Minibinder substitutions against a Planobispora SnoaL-like domain-containing protein

The binder covers a patch of this SnoaL-like domain formed by two helices, the loops that follow them and a short stretch of strand. The surface mixes nonpolar side chains with exposed backbone, a histidine and several acidic residues.

Target sequence: MQEHPNVAMLRDGFTAFAKGDLDHIRDVLFADGIVWHFPGRNPLSGDYQGKDQVIRLFHRLFEETDGTFSAEPYEIMASDDYATALVRLRGERNGRSLDATGVNVFRQVGGKTVEVWVYSGDQYTVDEFWA

Starting design, a helical minibinder of 94 residues: NAEELISRTFRVQGVLRLFIKNADNPELRGDPADYRRLFEQSRRVARRAYALRTGPSEEEVEEIEEEIEELEEDVDDLERNGGLLTAERRRRRR

All structures here are modelled, and every binding outcome is a prediction drawn from them, not a measurement. Each mutant is built on the running best, initially the starting design, and compared with it. Residues belong to the binder unless marked as the target's.

1. G14W, R17F and R47Q. G14 grazes target A18, K19 and G20, R17 hydrogen-bonds to the backbone of target A18 and G67, and R47 forms a salt bridge with target D66. Computed binding goes down sharply. The mutant has no reliable placement, perhaps because two polar links are removed while tryptophan crowds the target.

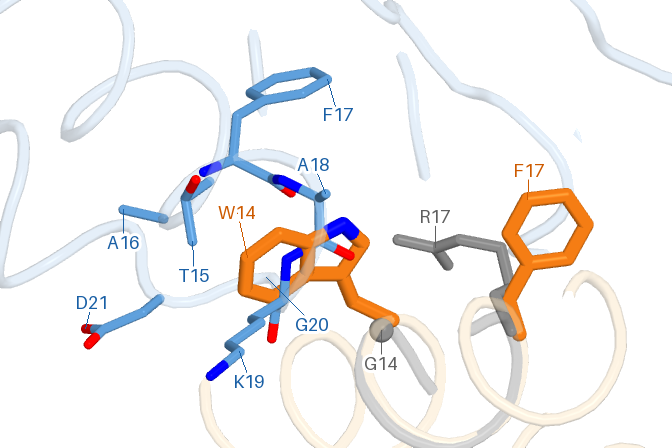
R17F and G14W overlaid on the earlier pose, with old side chains in gray, new ones in orange and target T15 through D21 in blue. In every panel, a dashed line is a polar contact in that particular model; a bond that most other predictions lack is treated as absent in the text.

2. F10S, R11S and Y50N. F10 rests against target H59, F62 and E63, R11 skims target K19 through D21, and Y50 lies on target E63. The predicted effect is strongly negative, and no dependable complex emerges. Trading two aromatic rings for small polar groups probably removes too much contact surface.

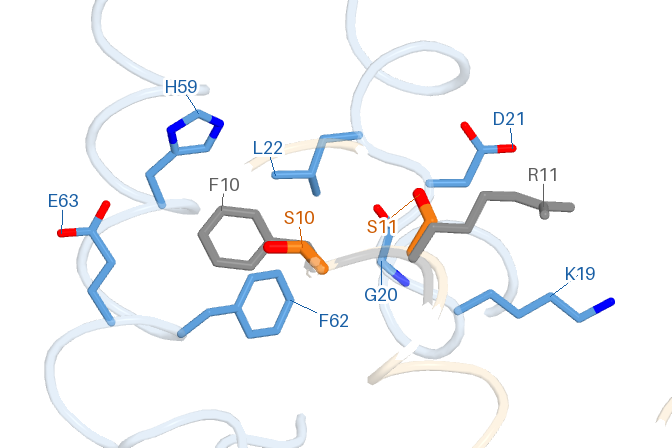
F10S and R11S overlaid on the earlier pose, near target G20, H59 and F62.

3. F10L, Q13T and Y50N. The same two rings, both touching target E63, are replaced along with Q13, which brushes target G67. Computed binding falls a long way, leaving the binder's position uncertain. Keeping position 10 nonpolar is apparently not enough in this combination.

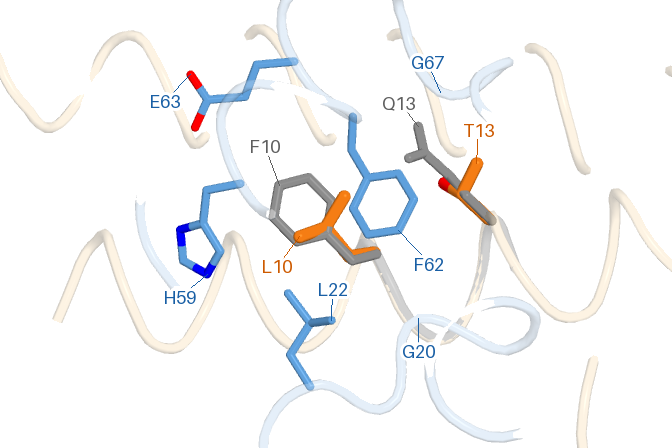
F10L and Q13T overlaid on the earlier pose, near target H59, F62 and G67.

4. K21R, F39S and Y50N. K21 pairs with target E72, F39 just reaches target G67, and Y50 contacts target E63. The result is a large negative predicted effect, with no clear binding arrangement. Arginine preserves the charge, so the lost aromatic rings are the likelier cause.

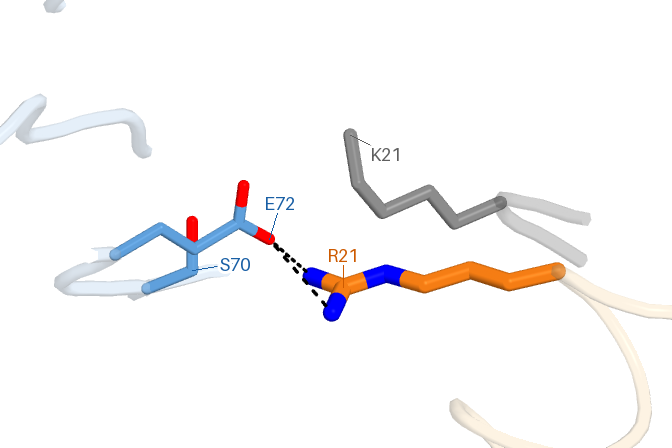
K21R beside target S70 and E72.

5. F10T, R11Q and Q13D. F10 covers target H59, F62 and E63, while R11 and Q13 lightly touch the target's loops. Computed binding goes down steeply. T10 sits against target G20 and F62, Q11 meets target D21, and D13 only grazes target G67. Making the binder more negative may be costly beside this acidic surface.

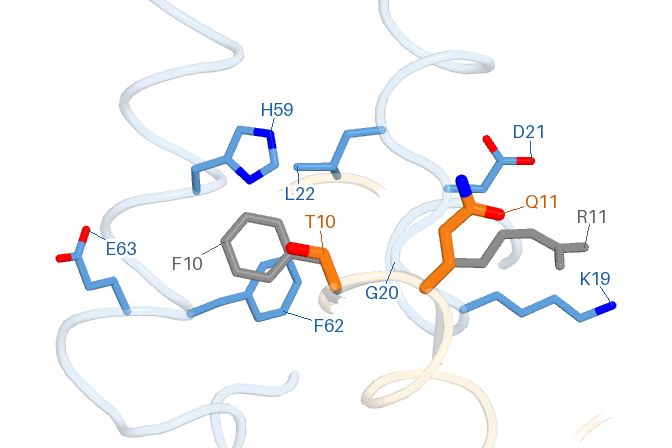
F10T and R11Q beside target G20, D21 and F62.

6. S7T, T9V and F10V. S7 hydrogen-bonds to target H59, T9 has no lasting contact, and F10 lies across target H59, F62 and E63. Computed binding goes up sharply, and this mutant becomes the running best. T7 keeps the hydrogen bond, and V10 nestles against target G20, L22 and F62. I6, R11 and R17 gain contact with target H59, G20 and F62 respectively, though R17 loses its bond to target A18. The compact valine may let the helix settle closer, but its contribution is not isolated.

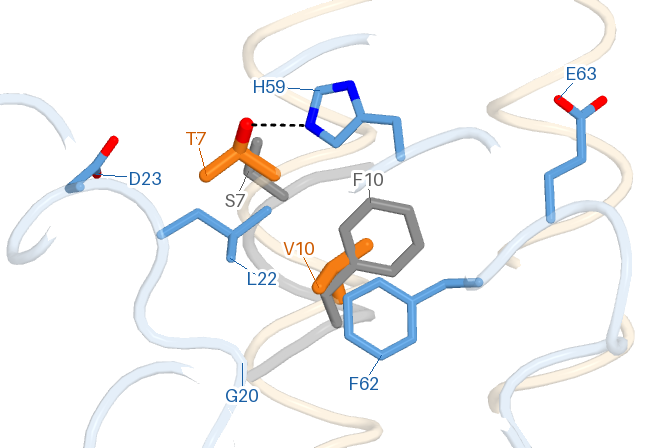
F10V and S7T beside target G20, L22, H59 and F62.

7. E3W, Q13G and G14D. E3 touches target R56 and hydrogen-bonds to target H59, whereas Q13 and G14 make only glancing contacts. The predicted effect is heavily negative, and the binder cannot be placed reliably. The missing carboxylate at position 3, a helix-loosening glycine and crowding at position 14 could all contribute.

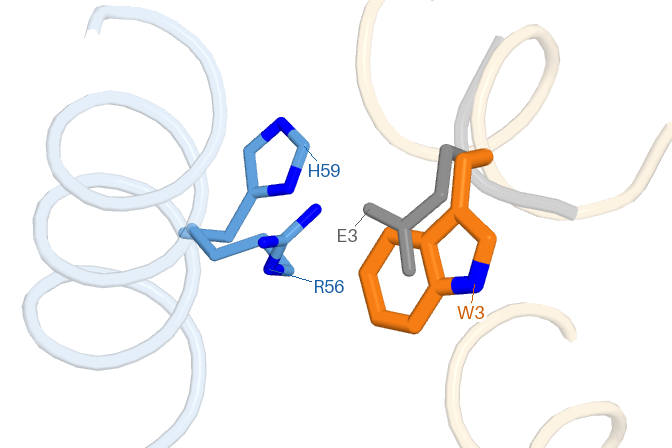
E3W overlaid on the earlier pose, near target R56 and H59.

8. R11Y, R17E and L18E. R11 leans on target G20, and L18 on target A18 and K19. R17 lies along target F62 and T68 and bonds to the backbone of target G67. Computed binding drops greatly, with no trustworthy arrangement. One likely reason is that glutamate cannot donate arginine's hydrogen bonds to backbone carbonyls.

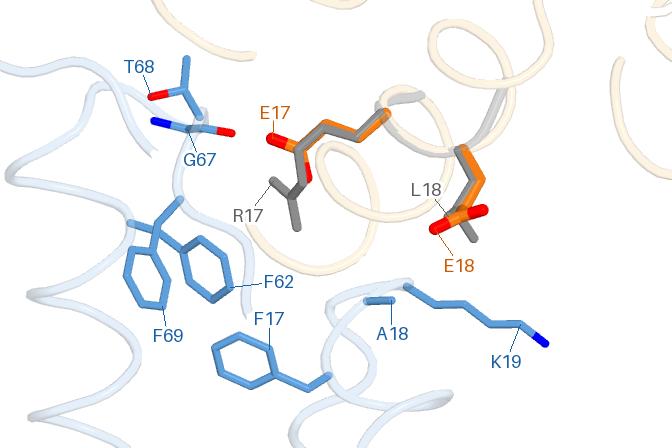
R17E and L18E overlaid on the earlier pose, near target A18, K19, F62 and G67.

9. V10I, A33G and Y50R. V10 contacts target G20, L22 and F62, and A33 has no steady partner. Y50 rests on target E63 and hydrogen-bonds to the backbone of target H59 and E63. The predicted effect is negative. I10 keeps valine's contacts and adds target H59, while R50 exchanges the backbone bonds for a salt bridge with target E63. That may be a poor exchange, although glycine could also weaken the binder's second helix.

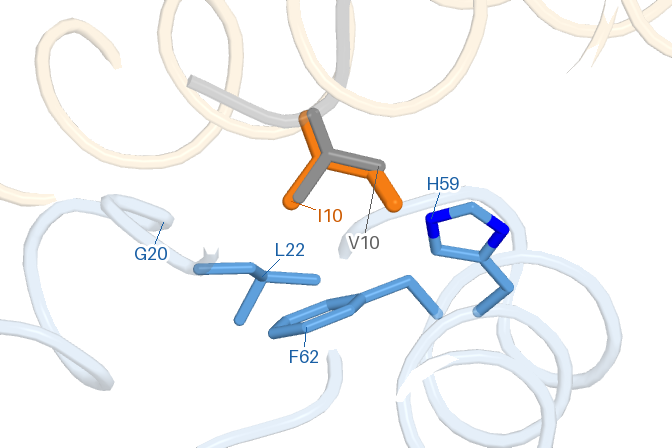
V10I beside target G20, L22, H59 and F62.

10. V10T, G30L and Y50A. V10 sits among target G20, L22 and F62, the loop residue G30 makes no regular contact, and Y50 bonds to target H59 and E63. Computed binding goes far down. T10 hydrogen-bonds to target H59 but leaves target L22, and A50 scarcely reaches target E63. E3 also loses its hydrogen bond and R11 its contact with target G20. Threonine is shaped like valine, so its polarity may matter, alongside the missing tyrosine.

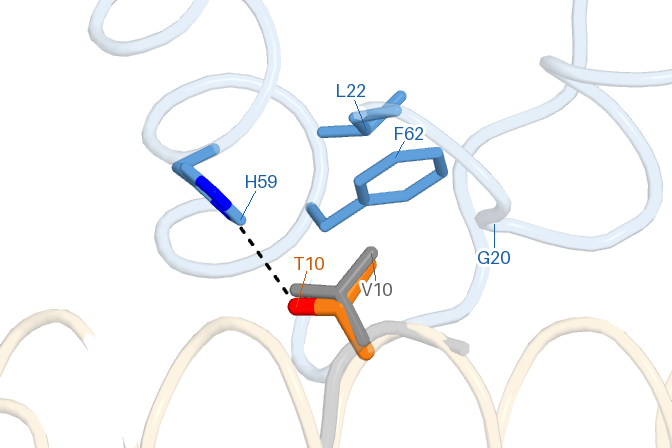
V10T beside target G20, L22, H59 and F62.

11. Q13K, L18V and R53F. Q13 skims target D66 and G67, L18 covers target A18 and K19, and R53 forms a salt bridge with target E63. The predicted effect is negative and large, and the modelled placement is unreliable. Phenylalanine cannot pair with an acid, and valine may be too short to replace leucine.

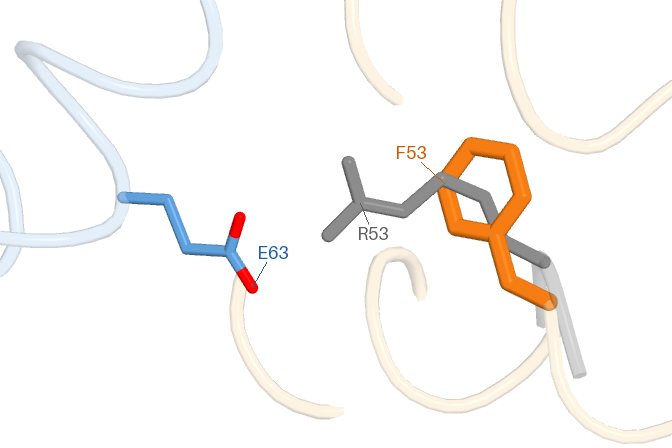
R53F overlaid on the earlier pose, near target E63.

12. K21M, Y50A and S57N. K21 pairs with target E72, Y50 bonds to the backbone of target H59 and E63, and S57 lies in a loop without a steady partner. Computed binding goes down substantially. M21 loses the salt bridge and A50 hardly meets the target. New bonds from R11 and R17 to the backbone of target G20 and A18 apparently fail to compensate.

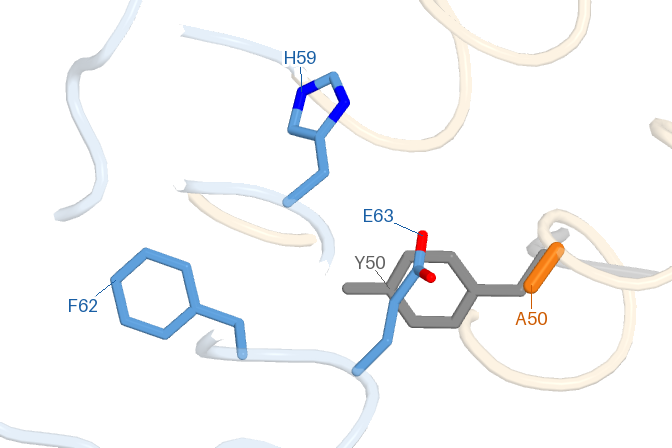
Y50A beside target H59, F62 and E63.

13. E3D, R17H and L18V. E3 reaches target R56 and H59, R17 spans target F62, G67 and T68, and L18 touches target A18 and K19. A strongly negative predicted effect follows, without a well-defined complex. All three side chains become shorter, which suggests that reach matters.

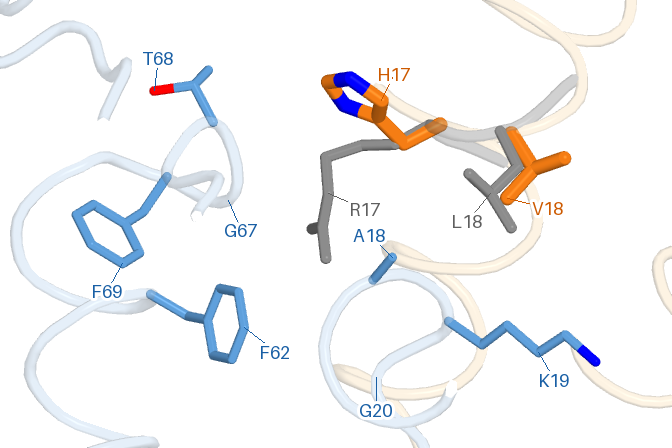
R17H and L18V overlaid on the earlier pose, near target A18, K19, F62 and G67.

14. F19L, R43Q and E88L. R43 lies against target D66, forming both a salt bridge and a backbone hydrogen bond, while F19 and E88 have no lasting target contact. Computed binding goes up, making this the running best. Q43 gives up the salt bridge but keeps the contact and hydrogen bond, and L19 and L88 remain unengaged. R17 regains its bond to target A18, F39 settles on target T68, and Y50 on target H59. A subtle reseating may explain the gain, but no single substitution can be credited.

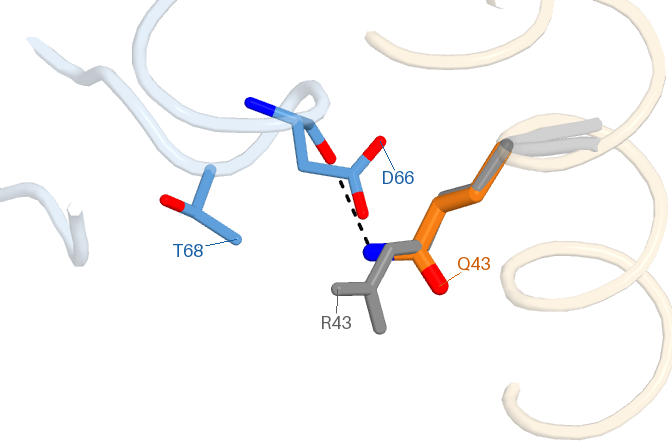
R43Q beside target D66 and T68.

15. R47N, Y50R and R92S. R47 pairs with target D66, Y50 touches and bonds to target H59 and E63, and R92 lies near the similarly charged target R11. Computed binding falls steeply. The binder adopts a different pose, with N47 and R50 disengaged and S92 hydrogen-bonded to target R90 and D99. Losing two anchors on the second helix probably outweighs any relief of repulsion.

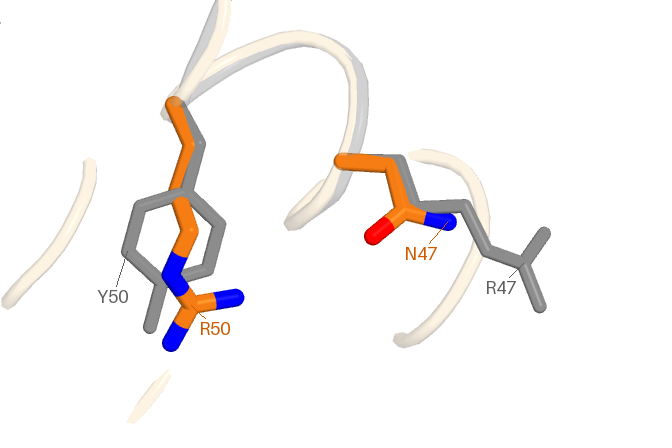
Y50R and R47N, with the old binder overlaid on the new pose.

16. R17W, K21M and Y50R. R17 bonds to the backbone of target A18 and G67, Y50 to that of target H59 and E63, and K21 pairs with target E72. The predicted effect is severely negative. No convincing placement remains, plausibly because polar links on both helices are disrupted together.

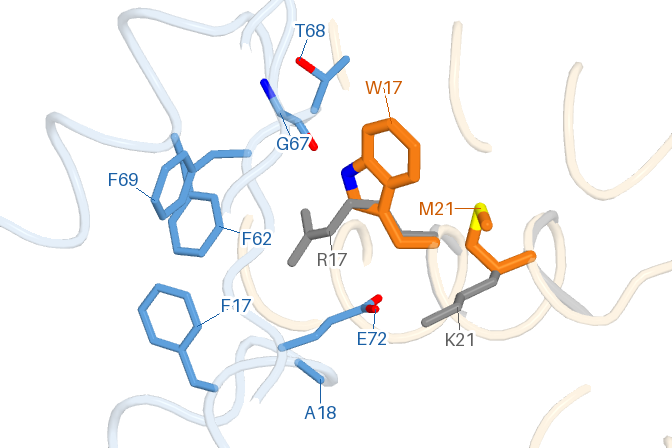
R17W and K21M overlaid on the earlier pose, near target A18, G67 and E72.

17. I6F, V15E and L18A. I6 rests on target H59, V15 brushes target K19, and L18 lies over target A18 and K19. Computed binding goes down by a wide margin, and the binding geometry is unresolved. Phenylalanine may crowd the histidine, while alanine offers little of leucine's surface.

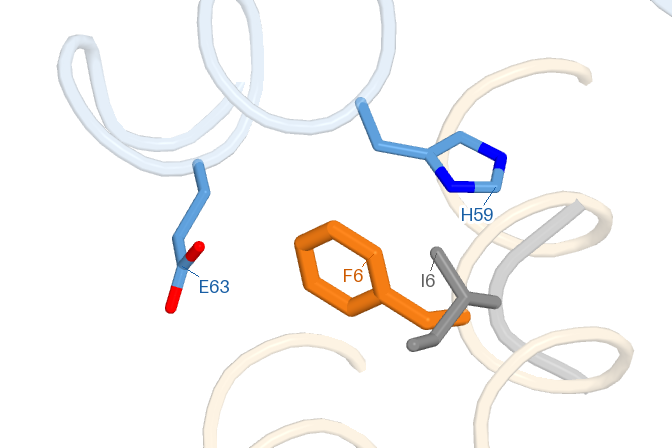
I6F overlaid on the earlier pose, near target H59 and E63.

The best design overall is mutant 14, which carries S7T, T9V, F10V, F19L, R43Q and E88L. Its computed binding is far above that of the start, and its interface is modelled with confidence.

Final sequence: NAEELITRVVRVQGVLRLLIKNADNPELRGDPADYRRLFEQSQRVARRAYALRTGPSEEEVEEIEEEIEELEEDVDDLERNGGLLTALRRRRRR

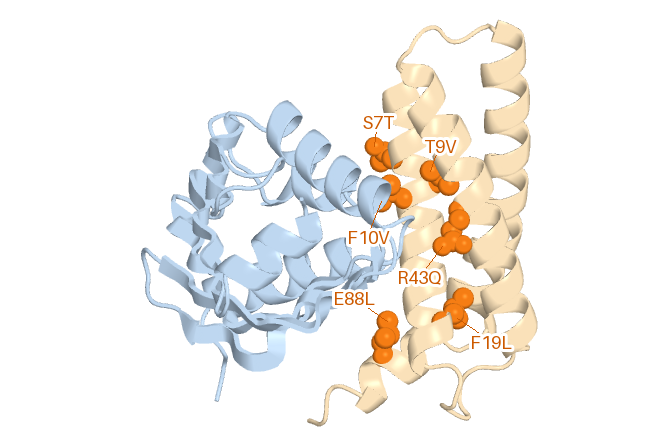
The whole final complex, with the target in pale blue, the binder in pale orange and side chains that differ from the start as orange spheres.

On the binder's first helix, the predictions favor a compact nonpolar residue at position 10, with valine facing target G20, L22 and F62. E3 and T7 supply hydrogen bonds to target H59, and I6 and L18 add aliphatic contact. Long basic side chains suit position 17, which links the backbone of target A18 and G67, and position 21, which pairs with target E72.

On the second helix, they favor tyrosine at position 50 against target H59 and E63, and arginines at 47 and 53 opposite target D66 and E63. Neutral glutamine suffices at 43, and F39 covers target G67 and T68. From the third helix, E79 pairs with target K19.

The predictions argue against replacing Y50 or R17, shortening L18, enlarging G14 or making position 10 polar. Every mutant with such a change has lower computed binding, though always in company with other substitutions, so each preference remains an inference.